Workshop notes: reworking an antibody Fv against polyhydroxyalkanoic acid synthase

The target is a bacterial polyhydroxyalkanoic acid synthase, possibly one domain of it: MHIQVPYKHSKDKLDAYNKTKSIITSDYFNQWDVEVEIECAEEHPRIIVQGSGFRLQVNFEETSCEAYLELGLKYKLFQGIIEKKITNELSRKL
The starting binder is an antibody Fv, heavy chain H: and light chain L:, each numbered sequentially: VH: EVQLVESGGGLVQPGGSLRLSCAASGFTFSSALMHWVRQAPGKGLEWVASINTSDGSTSYADSVKGRFTISADTSKNTAYLQMNSLRAEDTAVYYCARSTYEYDSDTDLLKELMDYWGQGTLVTVSS VL: DIQMTQSPSSLSASVGDRVTITCRASQSVRSKLAWYQQKPGKAPKLLIYSASYLASGVPSRFSGSRSGTDFTLTISSLQPEDFATYYCQQQYNSVDTFGQGTKVEIK
Every structure and every binding outcome below is computed, a prediction drawn from a modelled interface rather than a measurement.

Problem: What does the variant H:S50->I/L:N93->T do, with one replacement in CDR-H2 and one in CDR-L3?

Solution: It is predicted to strengthen binding, and it becomes the reference. H:S50 made only slight contact with target L73; H:I50 rests against target L73 and K74. At L:93 the hydrogen bond to target K74 comes from the binder's backbone, and it is there before and after. The larger, nonpolar isoleucine probably helps, though the pair was not separated.

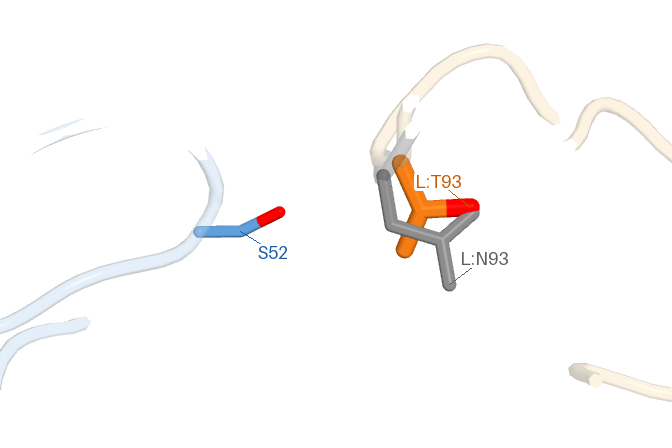
Close-up of L:N93->T near target S52, with the old side chain gray, the new one orange and the target blue. Each close-up shows one of several predicted models, with close polar atoms joined by dashes; a bond that most other predictions lack is treated as absent in the text.

Problem: CDR-H3 carries H:Y103 and H:L109. What follows from H:Y103->I/H:L109->F?

Solution: Binding is predicted to stay about the same, so the reference stands. H:Y103 lies against target I81, while H:I103 lies against target F78. H:F109 keeps the contact with target D33 that H:L109 had. One nonpolar contact seems to have been exchanged for another.

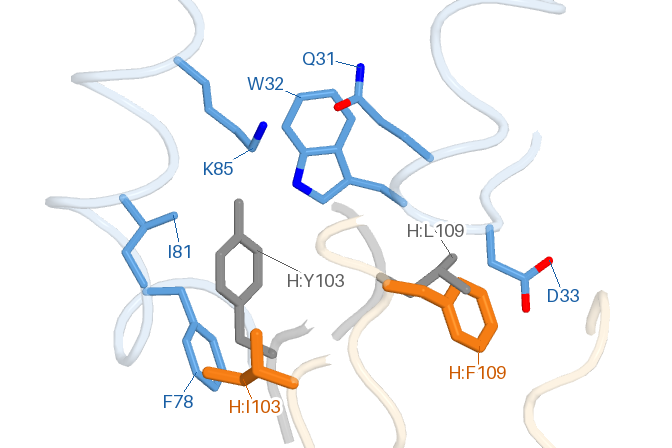
Close-up of H:Y103->I and H:L109->F, with target Q31, W32, D33, F78, I81 and K85.

Problem: Now two leucines are given positive charges, H:L33->R in CDR-H1 and H:L110->K in CDR-H3. How does the variant fare?

Solution: It is predicted to weaken binding by a large margin, and the reference is kept. H:L33 had touched target K74 and L77, and H:L110 target Y75 and F78. The model gives no trustworthy placement for the variant, so its new contacts can't be read. Charged side chains probably suit these nonpolar neighbors poorly, and target K74 would repel them.

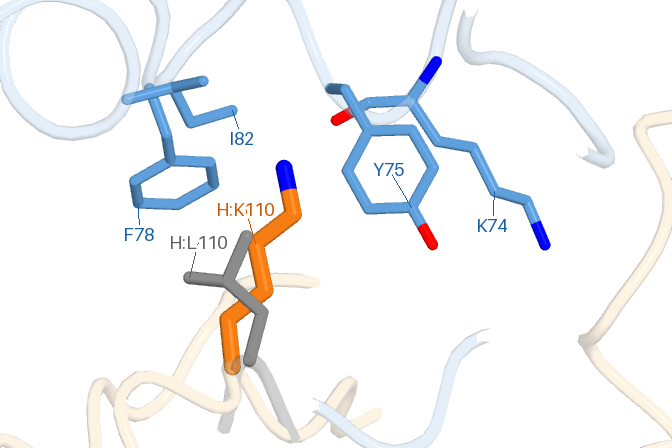
Close-up of H:L110->K, the variant laid onto the earlier design's pose, with target K74, Y75, F78 and I82.

Problem: H:Y103->I is tried again, this time with L:S94->E in CDR-L3. What is the result?

Solution: This variant is predicted to strengthen binding and becomes the reference. H:I103 again trades target I81 for F78. L:S94 had only grazed target K74; L:E94 rests against target G72 and L73, and its side chain hydrogen-bonds to the backbone of L73. The longer, polar glutamate may account for the gain, since H:Y103->I brought none in its earlier pairing, but neither replacement was tested alone.

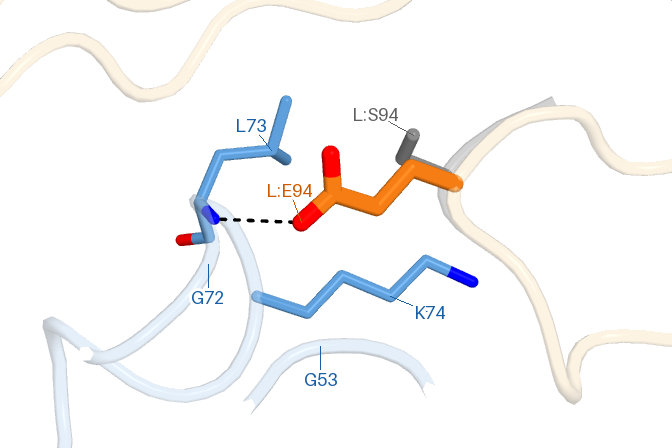
Close-up of L:S94->E, with target G53, G72, L73 and K74.

Problem: H:D108 in CDR-H3 forms a salt bridge. What if it is removed, in H:S31->K/H:D108->A?

Solution: Binding is predicted to be about unchanged, and the reference stays. H:D108 had paired with target K85; H:A108 instead lies against target W32. Nearby, the backbones of H:D106 and H:T107 gain hydrogen bonds to target K85 and W32, while H:I50 and H:E112 lose packing on target K74. H:K31, in CDR-H1, touches target L77 as lightly as serine did. The new contacts may offset the lost charge pair.

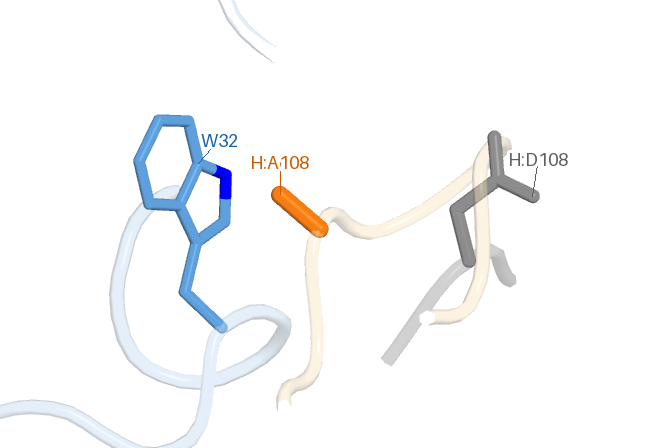
Close-up of H:D108->A, the old binder laid onto the new pose, with target W32.

Problem: Does the same alanine behave differently beside a CDR-H2 replacement, in H:S54->N/H:D108->A?

Solution: Again no real change in binding is predicted, and the reference holds. H:N54 makes the same slight contact with target L77 as serine. H:A108 swaps the salt bridge to target K85 for contact with W32, and the backbone of H:D106 again bonds to K85. As before, gains and losses may roughly cancel.

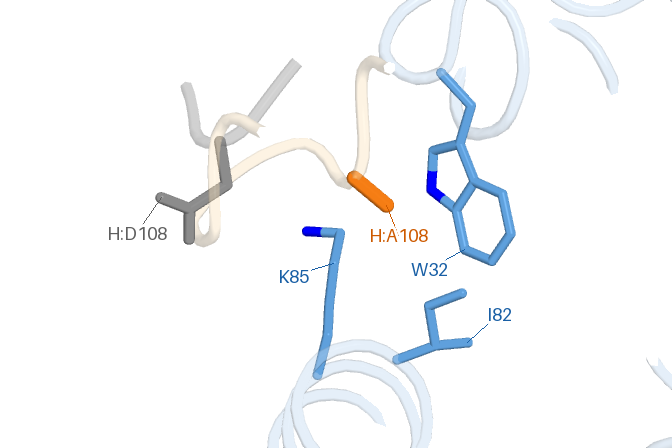
Close-up of H:D108->A, the old binder laid onto the new pose, with target W32, I82 and K85.

Problem: What happens when two CDR-H3 side chains change together, in H:Y101->L/H:L109->I?

Solution: The variant is predicted to weaken binding, so the reference is retained. H:Y101 lay against target F78; H:L101 keeps that and adds K74. H:L109 touched target W32 and D33, but H:I109 keeps only D33. H:I50 also loses target K74, and H:D108 loses its packing on K85. The lost contacts may outweigh the gain, though the pair doesn't show which replacement is at fault.

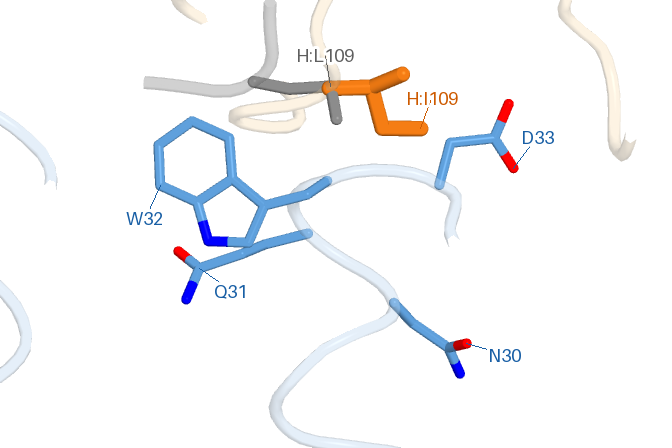
Close-up of H:L109->I, with target N30, Q31, W32 and D33.

Problem: On the light chain, what does L:S31->R/L:T93->N do?

Solution: Binding is predicted to hold about level, and the reference is unchanged. The backbone of residue 31 bonds to target D33 before and after, and L:R31 adds side-chain contact with that oppositely charged residue. Residue 93 still bonds through its backbone to target K74. The contacts do not explain why the extra arginine contact brings no gain.

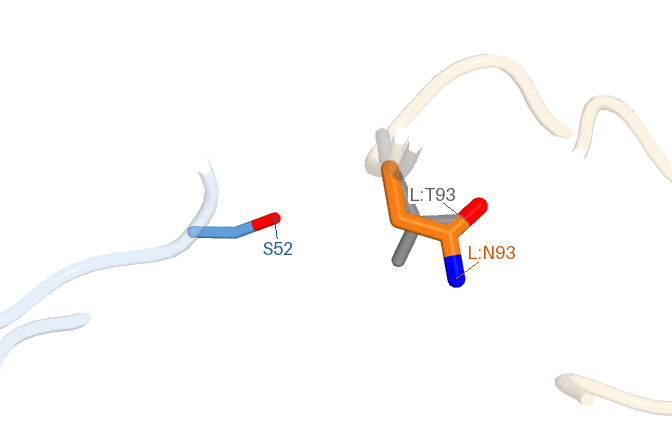
Close-up of L:T93->N, with target S52.

Problem: CDR-H2 has two small polar residues at its edge. What comes of H:S57->R/H:T58->S?

Solution: No clear shift in binding is predicted, and the reference remains. H:S57 had only brushed target L73 and K76. H:R57 rests against target G72 and L73, and its side chain bonds to the backbone of L71, but it also sits close to K76. Repulsion between these like charges may cancel the gain. H:S58 touches target L73 as slightly as threonine did.

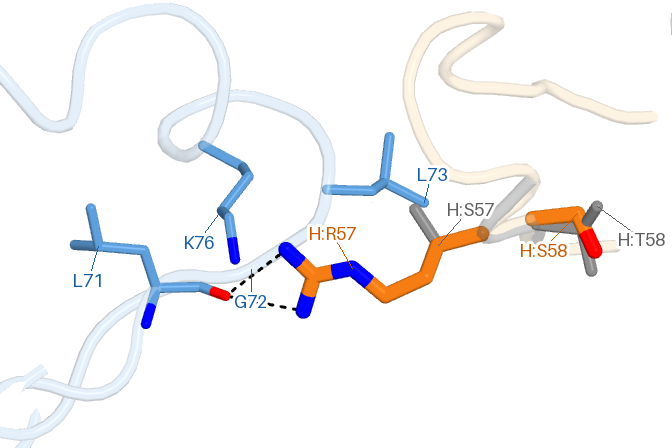
Close-up of H:S57->R and H:T58->S, with target L71, G72, L73 and K76.

Problem: How does the interface respond to H:N52->D in CDR-H2 together with H:I103->F in CDR-H3?

Solution: It is predicted to bind more weakly, and the reference is kept. The side chain of H:N52 bonds to the backbone of target L73; H:D52 loses that bond. H:F103 keeps target F78 and adds I81. Elsewhere H:L33 loses target K74 and L77, and H:I50 loses K74. The missing hydrogen bond is a plausible cause, but the phenylalanine can't be cleared.

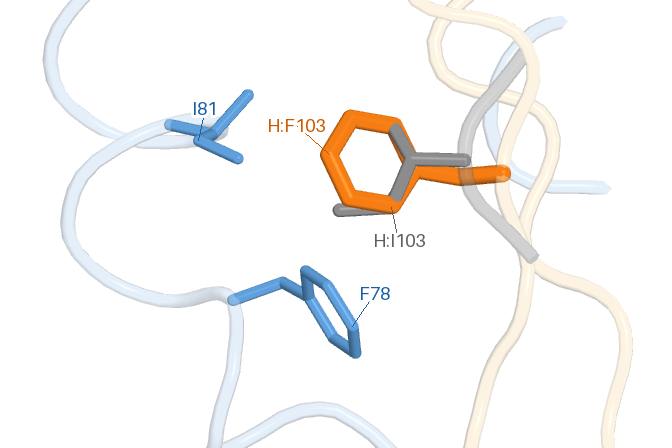
Close-up of H:I103->F, with target F78 and I81.

Problem: Position 57 returns with an uncharged side chain, in H:S57->Q/H:Y101->E. What is the effect?

Solution: This variant, too, is predicted to weaken binding, and the reference stands. H:Q57 bonds to the backbone of target L71 and rests against G72 and L73, as arginine did. H:E101 touches target K74 and F78, where tyrosine touched F78 alone. H:L33 and H:I50 lose contacts with target K74. A charged glutamate is probably a poor partner for aromatic F78, even with K74 nearby.

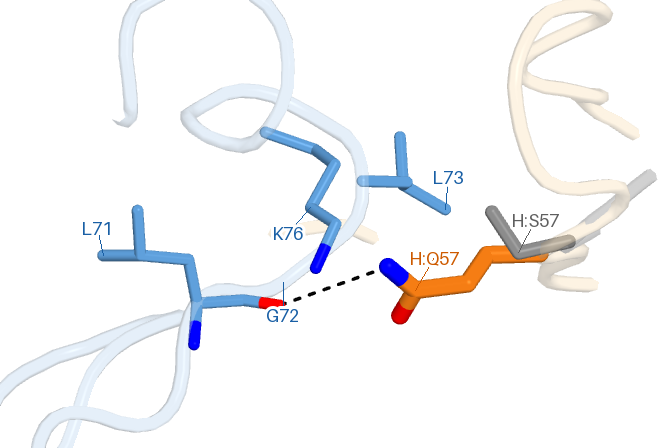
Close-up of H:S57->Q, with target L71, G72, L73 and K76.

Problem: Two replacements seen earlier in other pairs now meet, in H:Y101->L/H:D108->A. What does the combination do?

Solution: It is predicted to strengthen binding and becomes the reference. H:L101 rests against target K74 and F78. H:A108 gives up the salt bridge to target K85 but touches both W32 and K85. H:I103 gains target I81, H:N52 gains L77 and H:D55 gains K76. The added nonpolar contact may repay the lost charge pair; the benefit belongs to the pair, as neither replacement was tested alone.

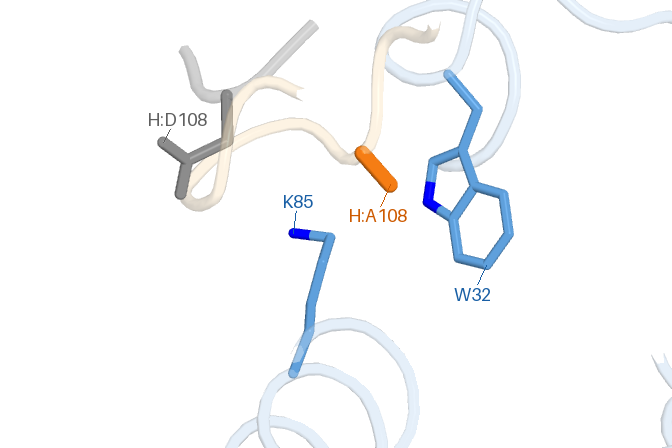
Close-up of H:D108->A, the old binder laid onto the new pose, with target W32 and K85.

Problem: Against this new reference, what does H:S31->K/H:L109->I change?

Solution: Very little: binding is predicted to be about the same, and the reference stays. H:K31 still only skims target L77. H:I109 keeps target D33 and adds W32, while H:L33 loses K74 and H:N52 loses L77. Leucine and isoleucine are alike in size and polarity, which fits a near-even exchange.

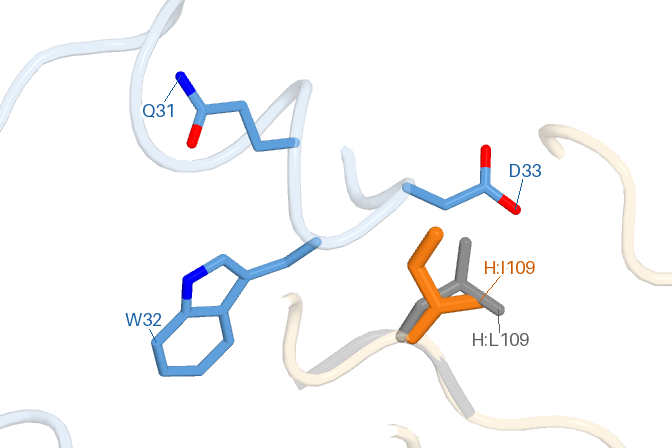
Close-up of H:L109->I, with target Q31, W32 and D33.

Problem: Is the acidic side chain of H:D106 needed? The variant is H:D106->S/H:L109->I.

Solution: Binding is predicted to be about equal, so the reference is not replaced. Residue 106 bonds to target K85 through its backbone, and H:S106 keeps that bond. H:I109 again adds target W32 to D33, with the same losses at H:L33 and H:N52. The aspartate's charge seems to matter little here.

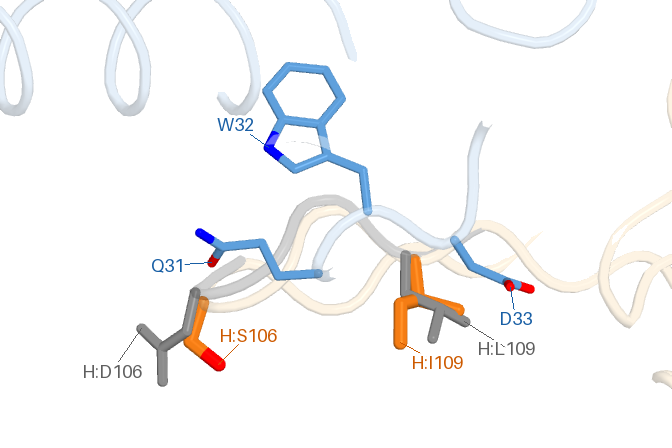
Close-up of H:L109->I and H:D106->S, with target Q31, W32 and D33.

Problem: What if two earlier replacements are reversed, in H:I50->S/H:L101->Y?

Solution: The reversal is predicted to weaken binding, and the reference is kept. H:S50 barely reaches target L73, which H:I50 had rested against. H:Y101 touches target L77 and F78 but loses K74. H:L33 and H:L110 also lose K74, and H:I103 loses I82. Less nonpolar contact is the likely reason, shared between two positions.

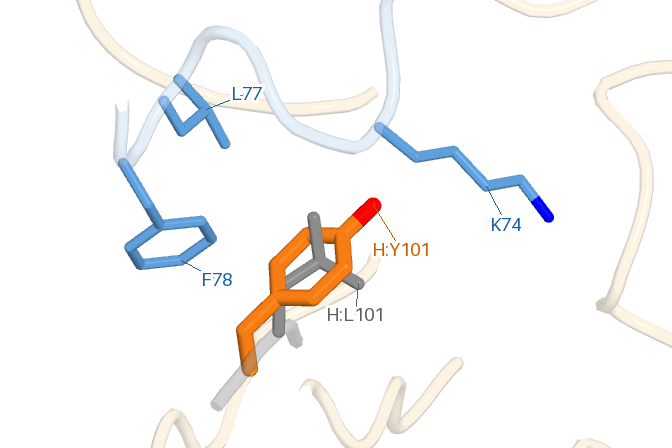
Close-up of H:L101->Y, with target K74, L77 and F78.

Problem: L:R30 in CDR-L1 sits among acidic target residues. What does H:S105->E/L:R30->T do?

Solution: Little change in binding is predicted, and the reference holds. L:R30 forms salt bridges with target D33 and E35 and a hydrogen bond to N30. L:T30 loses these but still touches D33, V34 and E35 and hydrogen-bonds to D33. H:E105 gains contact with target I81. Threonine's remaining contacts may partly make up for the lost charge.

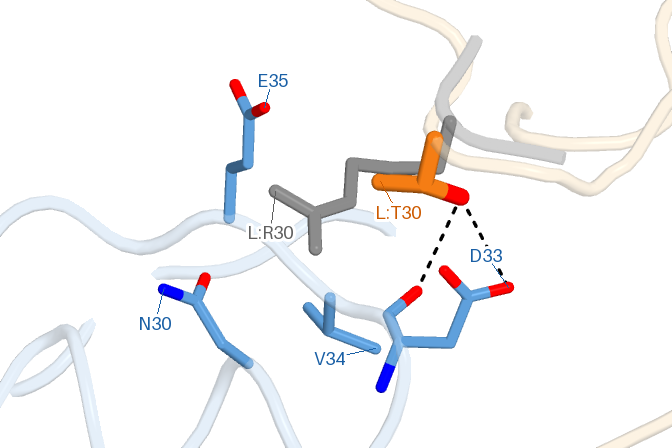
Close-up of L:R30->T, with target N30, D33, V34 and E35.

Problem: How small can position 108 be? The variant is H:S57->T/H:A108->G.

Solution: It is predicted to weaken binding, and the reference remains. H:A108 rests against target W32 and K85; H:G108 hardly meets either. H:T57 gains target L73, while H:D55 loses its packing on K76. Glycine has no side chain to offer, which probably costs contact, though the threonine came with it.

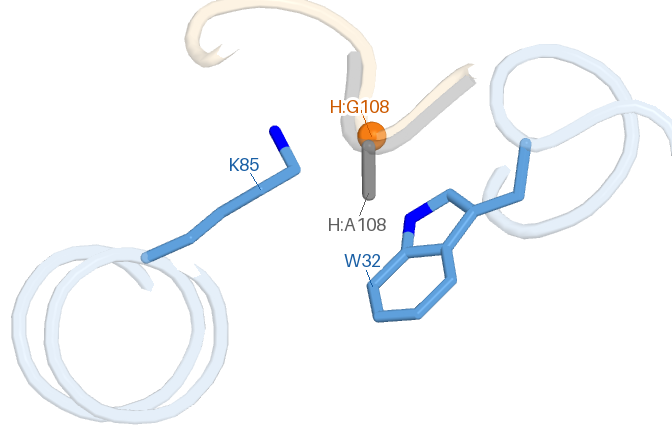
Close-up of H:A108->G, with target W32 and K85.

Problem: What results from H:S31->V/H:S57->P?

Solution: Binding is predicted to stay about level, and the reference is not replaced. H:V31 makes the same faint contact with target L77 as serine. H:P57 rests against target L73, and H:L101 gains L77. These modest nonpolar contacts appear to add little.

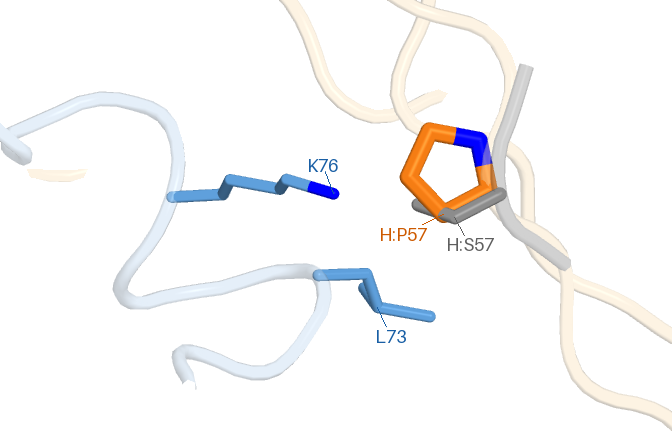
Close-up of H:S57->P, with target L73 and K76.

The best design overall is therefore the H:Y101->L/H:D108->A variant, which also carries H:I50, H:I103, L:T93 and L:E94. It is predicted to bind far more strongly than the start: VH: EVQLVESGGGLVQPGGSLRLSCAASGFTFSSALMHWVRQAPGKGLEWVAIINTSDGSTSYADSVKGRFTISADTSKNTAYLQMNSLRAEDTAVYYCARSTLEIDSDTALLKELMDYWGQGTLVTVSS VL: DIQMTQSPSSLSASVGDRVTITCRASQSVRSKLAWYQQKPGKAPKLLIYSASYLASGVPSRFSGSRSGTDFTLTISSLQPEDFATYYCQQQYTEVDTFGQGTKVEIK

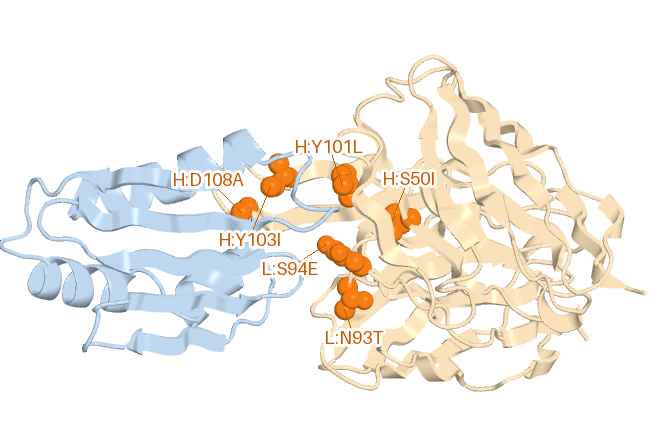
The whole final complex, target pale blue and binder pale orange, with the side chains that differ from the start as orange spheres.

What does this target want from a binder? The predictions favor a nonpolar heavy-chain core against target L73, L77, F78, I81 and I82. H:L33 and H:L110 should stay nonpolar, since charging both is the most damaging change. Isoleucine suits H:50 and H:103, and leucine suits H:101 when alanine is at H:108; glutamate at H:101 is best avoided. At H:108, alanine appears to suit target W32 better than glycine. H:N52 is worth keeping for its bond to the backbone of L73.

Around this core, polar contacts help. L:E94 reaches the backbone of target L73, and H:D55, H:E112 and L:D96 pair with the lysines K76 and K74. Not every charge pair is essential: those of H:D108 and L:R30 can go without a clear predicted loss. H:31 tolerates lysine or valine, and H:57 gains nothing clear from larger side chains. Because replacements came in pairs, these single-position lessons are inferences.